# Recognition of Cas2 by an antibody Fv

The target was the CRISPR-associated endoribonuclease Cas2 from Gammaproteobacteria: MAQPIIIYAVCFDISDDRIRRNVGKILLGYGDRVQESVFEIAVKTPYQLHQLIGQLRPLLEESDKLRFYRLCANCREQSHVIGEGRIADWPNAIIIC

The starting binder was an antibody Fv: VH: QVQLQQSGAELVRPGTSVKISCKASGYNFTKNGIGWVKQRPGHGLEWIGDIWPLTGNANYNEKFKGKATLTADTSSSTAYMQLSSLTSEDSAVYFCATEDGDDEYWGQGTTLTVSS VL: DIQMTQSSSSFSVSLGDRTTITCKASEDIEGYLAWFQQKPGNAPRLLISGASDLTTGVPSRFSGSGSGKDYTLSITSLQTEDVATYYCQQEAQPPLTFGGGTKLEIK

Predicted starting complex, target first:
Amino acid sequence: MAQPIIIYAVCFDISDDRIRRNVGKILLGYGDRVQESVFEIAVKTPYQLHQLIGQLRPLLEESDKLRFYRLCANCREQSHVIGEGRIADWPNAIIIC
Amino acid sequence: QVQLQQSGAELVRPGTSVKISCKASGYNFTKNGIGWVKQRPGHGLEWIGDIWPLTGNANYNEKFKGKATLTADTSSSTAYMQLSSLTSEDSAVYFCATEDGDDEYWGQGTTLTVSS
Amino acid sequence: DIQMTQSSSSFSVSLGDRTTITCKASEDIEGYLAWFQQKPGNAPRLLISGASDLTTGVPSRFSGSGSGKDYTLSITSLQTEDVATYYCQQEAQPPLTFGGGTKLEIK
């Protein structure tokens, strides 16, 4: 069985517009914006997550908040959307389930 | 087509600095990080660090802090690695690499020879 | 740091034979293991990621397996173009670390 990609919901509360814009640009390299301050992203390895955190951490000020919530496949399947949008579908590179 | 083209071989004296370039093409340069790897005969492959071109932020292997400095110029789609205070231990082939999708792309390598 | 050990530095193998290359991590790396092939004068080429996932364009005679700390790369019908040095790399935590390499030679 291929090693599955690792999915996170990334939620943030950042007041400075320039910092918030730069955080968004970085997260777009890993996934999609699903709400104004929420991204769904995929990383292939824990090292790739360490890279992403290393990119984000220096941008943030003390009062800024940014959280990663890991979304396992089952958790994503049981998640719900109300209104516009969908839970993002992330193709596993090699998994056929 | 994703391509990483590195600068040419360098022959330098101990105690000097050198800057190796890695020019990217065929993808959005700010989309992915650029990693750097050192290869010496008998020592295999060593990860030096990586840089995120959008912000200029770099992650370093502790072994290379103070030795290597990673930068990127988004206007030219070029990543750089500067090696300082060169010694014979720095003689090696250096590679840059990036990931795009499920594929990984490497530069051709830059040979550095530090010789008195 | 996670140490990656490839206990054999070289093998001599006959064409058409099956061979395996082993790689041991000093800690559990949960399958976040890559295999690279490198021929003299060239950059490393990614063969396998996630312990078992073949990269596009890699012949199916290559396969990877393992879990925890112990991983293998198998070549089921050795061809002349498979003469190279093979490295494992862990991608579980920084710093990324490579095994020392295993060189395959033809008898």
């Amino acid at each position: 069985m291929a090693q599955p990609i690792i999915i996170y919901a990334v939620c943030f509360d950042i007041s400075d517009d320039r910092i918030r814009r730069n955080v968004g640009k970085i997260l777009l390299g890993y996934g999609d914006r699903v709400q104004e301050s929420v991204f769904e992203i995929a990383v292939k390895t824990p090292y790739q997550l360490h890279q992403l955190i290393g990119q984000l951490r220096p941008l943030l000020e003390e009062s800024d908040k940014l959280r990663f919530y890991r979304l396992c496949a089952n958790c994503r399947e049981q998640s719900h959307v109300i209104g516009e949008g969908r839970i993002a579908d992330w193709p596993n590179a090699i998994i056929i389930c | 087509q994703v391509q990483l083209q590195q600068s040419g071989a360098e022959l330098v004296r101990p105690g000097t600095s050198v800057k190796i370039s890695c020019k990217a093409s065929g993808y959005n340069f700010t989309k992915n990080g650029i990693g750097w790897v050192k290869q010496r005969p008998g020592h295999g492959l060593e990860w030096i660090g990586d840089i995120w071109p959008l912000t200029g932020n770099a992650n370093y292997n502790e072994k290379f802090k103070g030795k290597a400095t990673l930068t990127a110029d988004t206007s030219s789609s070029t990543a750089y690695m500067q090696l300082s205070s060169l010694t014979s231990e720095d003689s090696a082939v250096y590679f840059c690499a990036t990931e795009d999708g499920d594929d990984e792309y490497w530069g051709q390598g830059t040979t550095l020879t530090v010789s008195s | 740091d996670i140490q990656m050990t490839q206990s054999s530095s070289s093998f001599s193998v006959s064409l058409g034979d099956r061979t395996t290359i082993t790689c041991k991590a000093s800690e559990d790396i949960e399958g976040y293991l890559a295999w690279f092939q490198q021929k003299p004068g060239n950059a490393p080429r990614l063969l396998i990621s996630g312990a078992s996932d073949l990269t596009t364009g890699v012949p199916s005679r290559f396969s990877g397996s393992g879990s925890g700390k112990d991983y293998t790369l198998s070549i089921t019908s050795l061809q002349t173009e498979d003469v190279a040095t093979y490295y494992c790399q862990q991608e579980a935590q920084p710093p990324l670390t490579f095994g020392g390499g295993t060189k395959l030679e033809i008898k």

The site comprised the target's N-terminal residues Met1 to Gln3, the strand residue Ile6, the loop residues Lys44 and Thr45, and helical surfaces spanning Lys25 to Tyr30 and Pro46 to Gln55. Below, H: and L: mark the binder's heavy and light chains, each numbered sequentially, and unprefixed residues belong to the target. All structures and binding effects described here were computed, not measured.

## Trial 1: H:Thr55, H:Gly101 and L:Asp53

The starting Fv, the first working design, had no reliable pose from which to read contacts. It received H:Thr55 to Phe, H:Gly101 to Thr and L:Asp53 to Gly. The variant was predicted to be a weaker binder. Its placement was also uncertain, leaving no structural explanation.

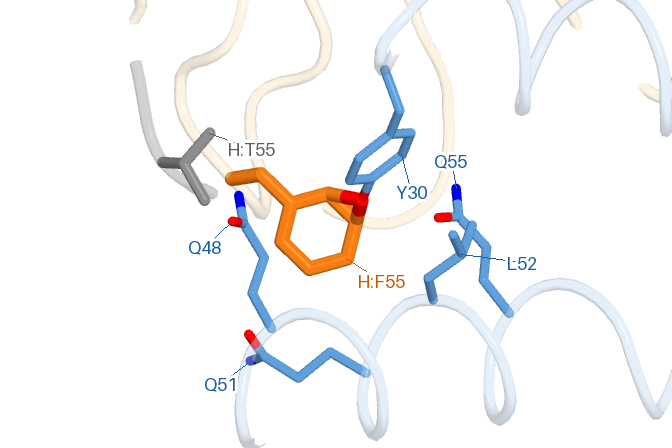
H:Thr55 to Phe near Tyr30, Gln51 and Gln55, with the old binder laid onto the new pose (old side chain gray, new orange, target blue). Throughout, dashed lines are the polar contacts of just the one model drawn; the text goes by what most predictions agree on, which may be fewer bonds.

## Trial 2: H:Asn57

H:Asn57 to Tyr altered CDR-H2 of the still unplaced Fv. On this prediction, binding would be stronger, and the variant became the working design. A credible pose emerged, with the tyrosine against Gly54. Glycine leaves a helix surface open, and a broad ring probably covered it well.

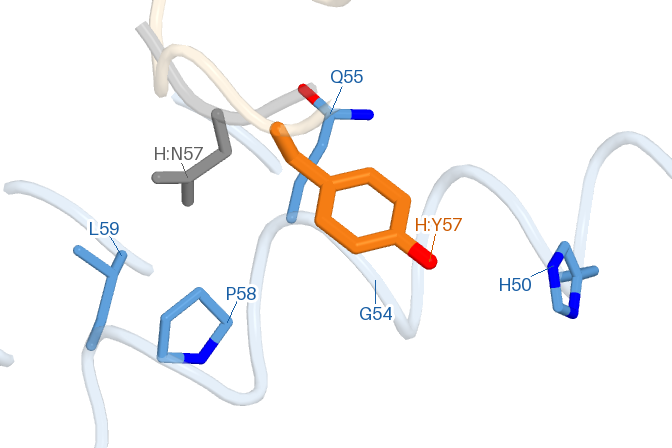
H:Asn57 to Tyr near His50, Gly54 and Gln55.

## Trial 3: L:Glu30, L:Ser52 and L:Asp53

L:Glu30 to Leu, L:Ser52 to Val and L:Asp53 to Thr were combined. The glutamate had made a backbone hydrogen bond to Gln3, the serine had hydrogen-bonded to the backbone of Met1 and Ala2, and the aspartate had rested on Ala2. Applied to the working design, the set strongly disfavored predicted binding. The pose became uncertain. Losing the serine hydroxyl may have contributed, but no substitution was isolated.

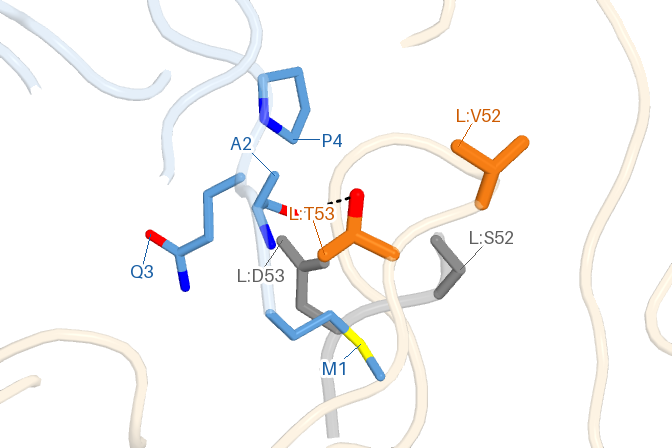
L:Asp53 to Thr and L:Ser52 to Val beside Met1, Ala2 and Gln3.

## Trial 4: L:Gly50

L:Gly50 to Asp added a side chain where CDR-L2 grazed Met1 and Gln3. The computed verdict was strongly destabilizing for binding. No dependable pose remained, suggesting that this spot had little tolerance for bulk or negative charge.

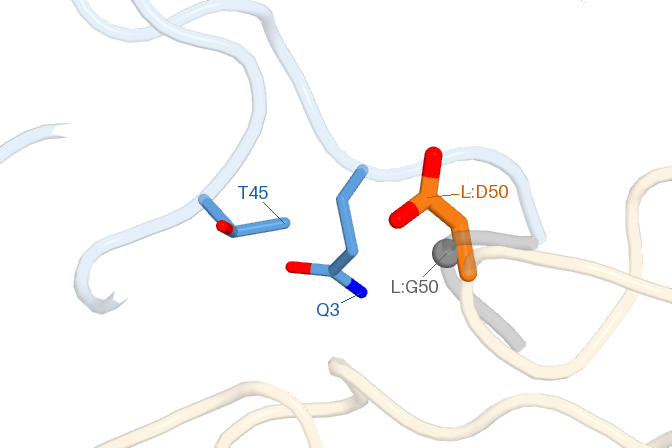
L:Gly50 to Asp near Gln3 and Thr45.

## Trial 5: L:Glu91

L:Glu91 to Leu changed a CDR-L3 residue that lay against Thr45 and shared a backbone hydrogen bond with Tyr47. The variant was a stronger predicted binder and was carried forward. Leucine still met Thr45, although the backbone bond disappeared, as did a contact between L:Pro94 and His50. The gain plausibly came from no longer having to strip water from a carboxylate.

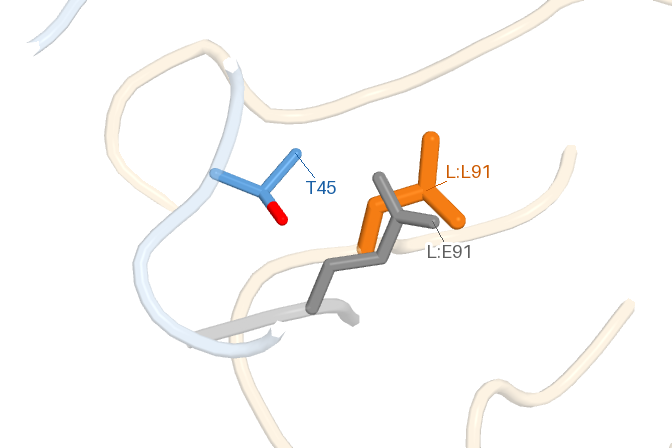
L:Glu91 to Leu beside Thr45.

## Trial 6: H:Tyr57 and H:Glu99

H:Tyr57 to Leu was paired with H:Glu99 to Thr. The tyrosine had covered Gly54 and Gln55, while the glutamate had formed a salt bridge with Lys44 and a hydrogen bond to Gln48. The prediction was for weaker binding. Leucine reached only Gly54, threonine made no lasting contact, and H:Asn59 lost its hydrogen bond to His50. Either shortened side chain could have been responsible.

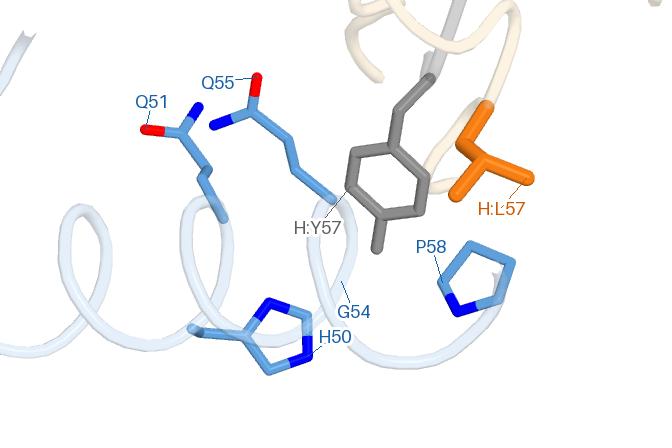
H:Tyr57 to Leu near Gln51, Gly54 and Gln55.

## Trial 7: H:Gly33 and L:Asp53

H:Gly33 to Asp and L:Asp53 to Ser replaced residues that had no steady contact in the working design. Together they favored binding in the model, and both were kept. The new aspartate hydrogen-bonded to Gln51, while the serine bonded to the Met1 backbone and lay against Gln3. These pairings apparently outweighed the loss of the H:Leu54 contact with Ile26 and of hydrogen bonds from H:Asn59 to His50 and H:Glu99 to Gln48. Their separate contributions remained unknown.

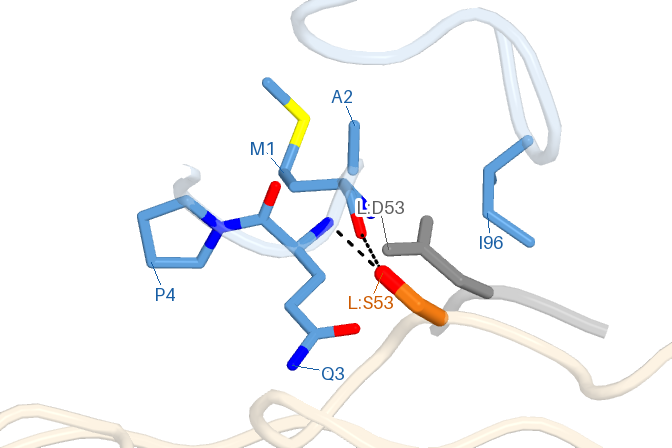
L:Asp53 to Ser beside Met1, Ala2 and Gln3.

## Trial 8: L:Leu91, L:Ala92 and L:Gln93

CDR-L3 received L:Leu91 to Lys, L:Ala92 to Tyr and L:Gln93 to Lys. The leucine and alanine had skimmed the Thr45 to Tyr47 stretch, and the glutamine had no regular partner. The combination was computed to destabilize binding. Tyrosine packed against Pro46 and made a backbone hydrogen bond with Tyr47, but neither lysine engaged firmly, and H:Trp52 left Gln51. Added positive charge may have been unwelcome near Lys44.

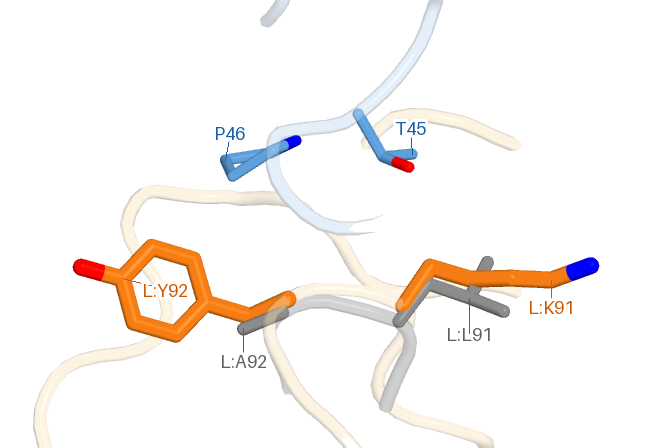
L:Ala92 to Tyr and L:Leu91 to Lys near Thr45 and Pro46.

## Trial 9: H:Asp33, H:Glu99 and L:Leu91

H:Asp33 to Gly, H:Glu99 to Asp and L:Leu91 to Gln changed, respectively, the partner of Gln51, a partner of Lys44 and a light contact with Thr45 to Tyr47. This binder was predicted to be weaker than the working design. Glutamine settled on Thr45, but the Gln51 hydrogen bond and the salt bridge from position H:99 vanished, and H:Tyr57 slipped off Gln51. The heavy-chain losses seemed the likelier cause.

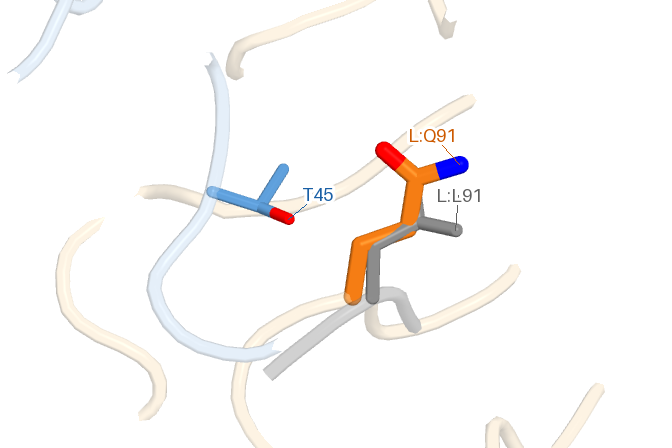
L:Leu91 to Gln beside Thr45.

## Trial 10: H:Glu99 and L:Ala92

H:Glu99 to Asp shortened the acid paired with Lys44, and L:Ala92 to Tyr enlarged a residue that brushed Pro46 and Tyr47. On this prediction, binding would be much weaker. Aspartate held Lys44 and tyrosine met Pro46, but H:Asp102 lost its own salt bridge to Lys44. H:Trp52 exchanged Gln51 for Gly29, and H:Lys31 bonded to the Leu28 backbone, suggesting that the heavy chain had shifted unfavorably.

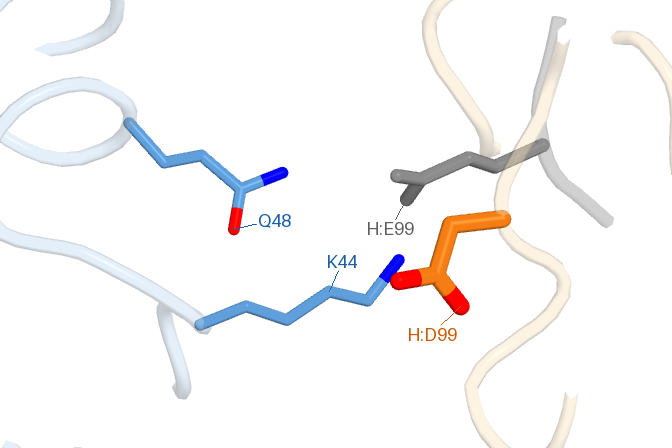
H:Glu99 to Asp near Lys44 and Gln48.

## Trial 11: L:Ser52

L:Ser52 to Thr added a methyl group to a residue now only just touching Met1. The substitution was neutral for predicted binding and was not retained. Threonine made no persistent contact, so little seemed to depend on this marginal touch.

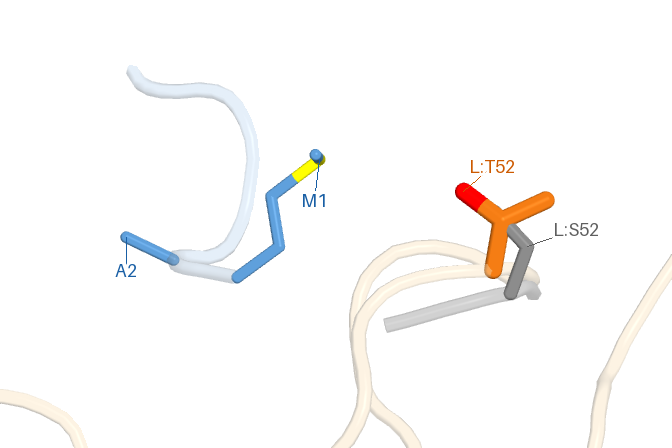
L:Ser52 to Thr near Met1 and Ala2.

## Trial 12: H:Ala58, L:Leu91 and L:Ala92

H:Ala58 to Thr, at a position without steady contact, joined L:Leu91 to Gln and L:Ala92 to Tyr, at positions loosely touching Thr45 to Tyr47. The computed verdict was neutral, and the working design stood. Tyrosine again met Pro46 and the Tyr47 backbone. Hydrogen bonds also appeared from H:Trp52 to Gln55, H:Asn59 to His50 and L:Glu30 to Gln3. Why the richer interface brought no gain was unclear.

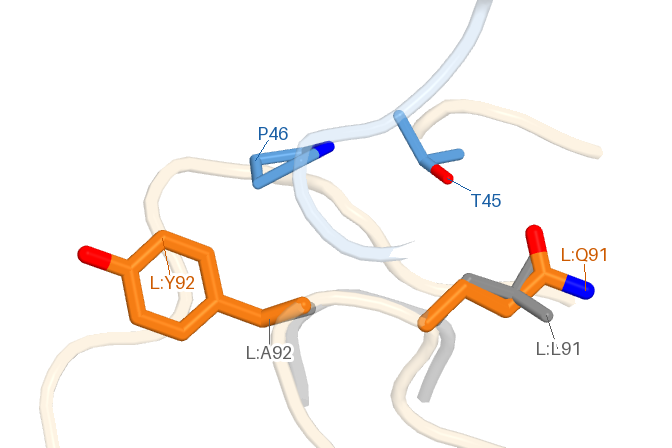
L:Leu91 to Gln and L:Ala92 to Tyr near Thr45 and Pro46.

## Trial 13: H:Glu99

H:Glu99 to Asp was tried alone at the Lys44 salt bridge. The result was a weaker predicted binder. The bridge survived, but H:Asp102 lost Lys44 and H:Trp52 lost Gln51, as in trial 10. Charge alone was evidently insufficient, and glutamate's extra methylene probably let it reach the lysine without disturbing its neighbors.

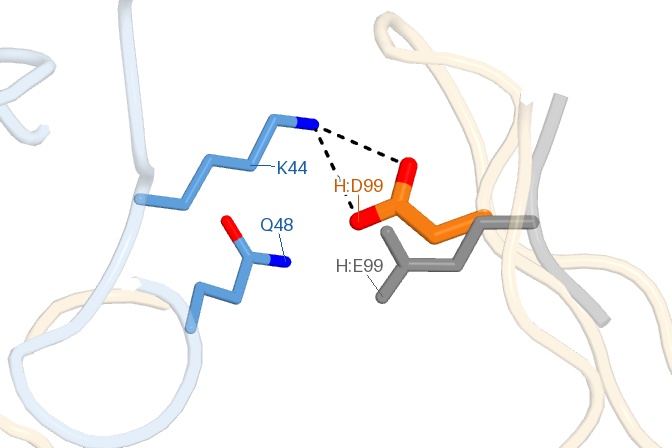
H:Glu99 to Asp near Lys44 and Gln48.

## Trial 14: L:Leu91

L:Leu91 to Gln was also tried alone, where leucine grazed Thr45, Pro46 and Tyr47. On this prediction, binding would be essentially unchanged, and leucine stayed. Glutamine rested against Thr45. Because a neutral amide served as well as a hydrocarbon, the gain in trial 5 probably reflected removal of charge more than added hydrophobicity.

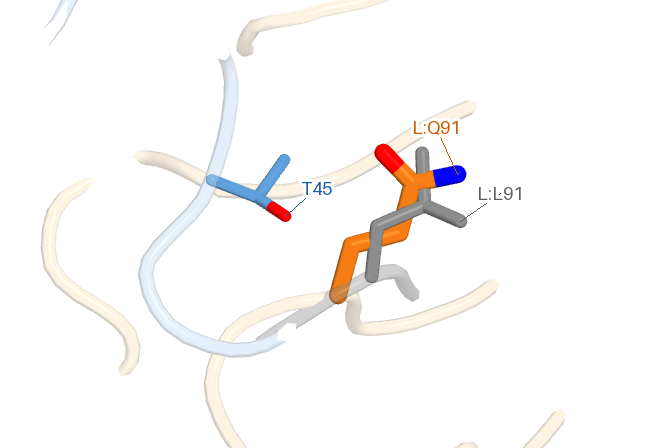
L:Leu91 to Gln beside Thr45.

## Trial 15: H:Ala58, H:Glu104 and L:Pro94

H:Ala58 to Thr and H:Glu104 to Ile were combined with L:Pro94 to Gly. Only the proline had a steady contact, against Tyr47. The set favored modelled binding and entered the working design. Glycine scarcely touched Tyr47, and the other new residues remained unengaged. However, H:Asn59 now packed against Tyr47 and bonded to His50, while H:Trp52 traded Gln51 for a hydrogen bond to Gln55. The salt bridge from H:Asp102 to Lys44 was lost. Removing the proline may have made room around Tyr47, though no single substitution could be credited.

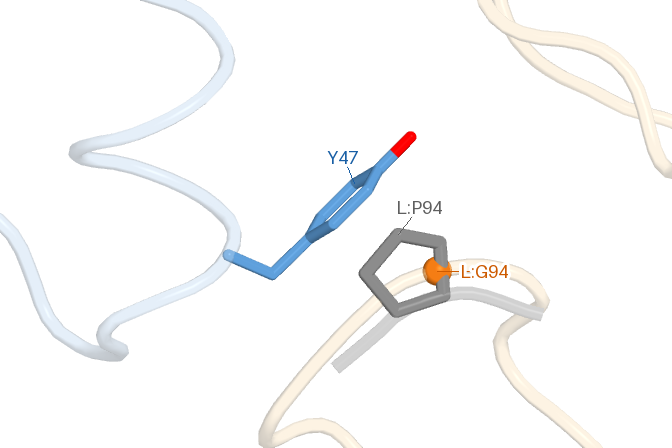
L:Pro94 to Gly beside Tyr47.

## Trial 16: H:Tyr57

H:Tyr57 to Glu replaced the ring lying across Gln51, Gly54 and Gln55. It was computed to be strongly destabilizing for binding. Glutamate kept only the Gly54 and Gln55 contacts, H:Thr55 lost its hydrogen bond to Gln55, and H:Asn59 left Tyr47. A narrow, charged side chain seemed a poor cover for this uncharged patch.

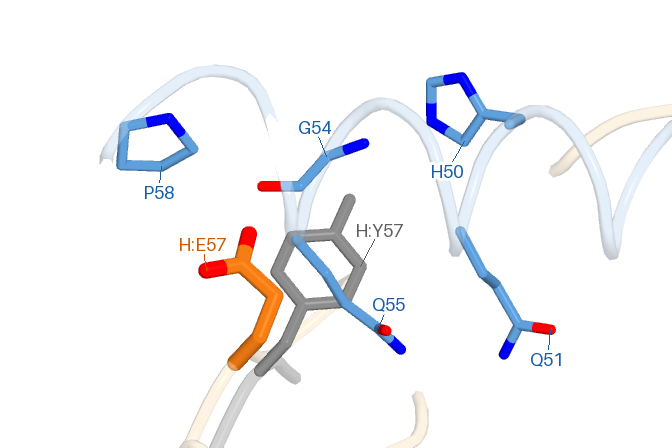
H:Tyr57 to Glu near Gln51, Gly54 and Gln55.

## Trial 17: L:Gly94

L:Gly94 to Tyr introduced a ring where glycine lightly touched Tyr47. The variant was a far weaker predicted binder. It could not be placed with confidence, possibly because the ring crowded Tyr47 or the loop needed glycine's flexibility.

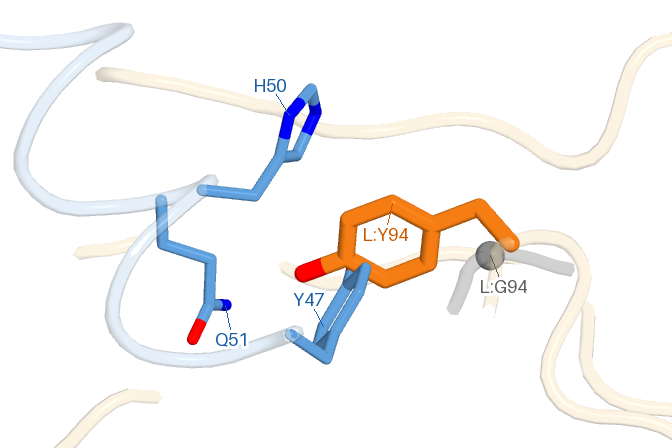
L:Gly94 to Tyr near Tyr47, His50 and Gln51, with the variant laid onto the earlier design's pose.

## Trial 18: L:Tyr32

L:Tyr32 to Trp enlarged a CDR-L1 residue nestled against Gln3, Ile6, Thr45 and Pro46. The prediction was for much weaker binding. Tryptophan kept all but Gln3, yet the hydrogen bonds from L:Glu30 to Gln3, H:Trp52 to Gln55 and H:Asn59 to His50 disappeared. H:Asp102 reached Gln3 and L:Thr56 bonded to the Met1 backbone, suggesting that the larger ring had tilted the Fv.

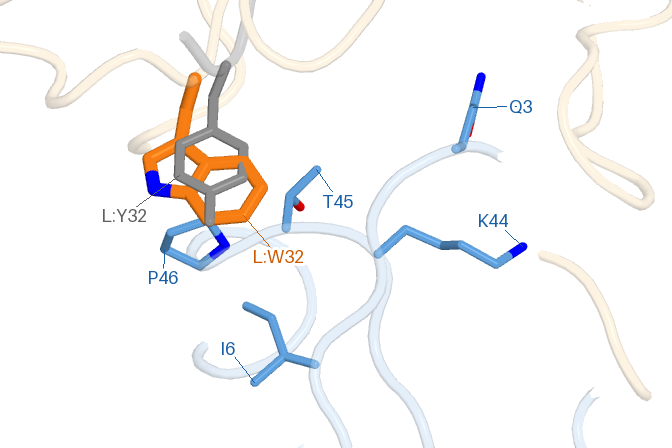
L:Tyr32 to Trp among Gln3, Ile6, Thr45 and Pro46.

## What the target favors

The best design came from trial 15 and carried H:Asp33, H:Tyr57, H:Thr58, H:Ile104, L:Ser53, L:Leu91 and L:Gly94. It was predicted to bind far better than the starting Fv, with moderate confidence in its interface.

Its sequence was: VH: QVQLQQSGAELVRPGTSVKISCKASGYNFTKNDIGWVKQRPGHGLEWIGDIWPLTGYTNYNEKFKGKATLTADTSSSTAYMQLSSLTSEDSAVYFCATEDGDDIYWGQGTTLTVSS VL: DIQMTQSSSSFSVSLGDRTTITCKASEDIEGYLAWFQQKPGNAPRLLISGASSLTTGVPSRFSGSGSGKDYTLSITSLQTEDVATYYCQQLAQGPLTFGGGTKLEIK

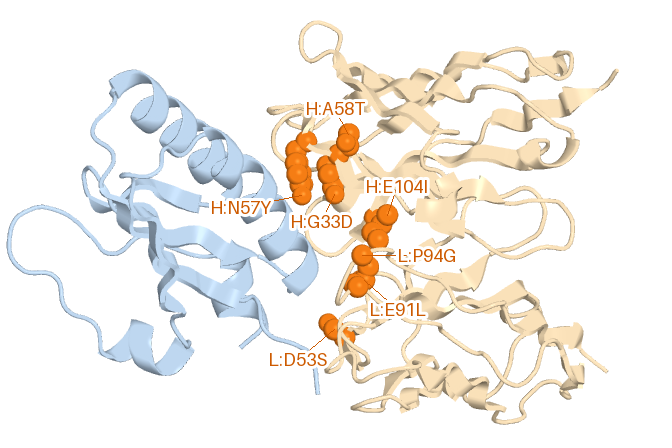
The final complex, with the target pale blue, the binder pale orange and side chains differing from the start as orange spheres.

The predictions favored tyrosine at H:57 over Gln51, Gly54 and Gln55, glutamate at H:99 to reach Lys44 and Gln48, and tyrosine at L:32 against Gln3, Ile6, Thr45 and Pro46. They also favored an uncharged residue at L:91, with leucine and glutamine comparable. Aspartate at H:33, serine at L:53 and glycine at L:94 were supported only as parts of combinations.

In the final model, the target's Tyr47 was enclosed by H:Trp47, H:Asp50, H:Asn59 and L:Leu96, with a backbone bond to L:Ala92. Gln51 took hydrogen bonds from the acids H:Asp33 and H:Asp50, and Gln55 from H:Trp52 and H:Thr55, while H:Leu54 covered Lys25 and Ile26.

The predictions argued against acids at H:57, L:50 and L:91, a shorter acid at H:99, and added bulk at L:32 or L:94. Overall, they favored side chains that matched this surface in size and charge over those that merely added contacts.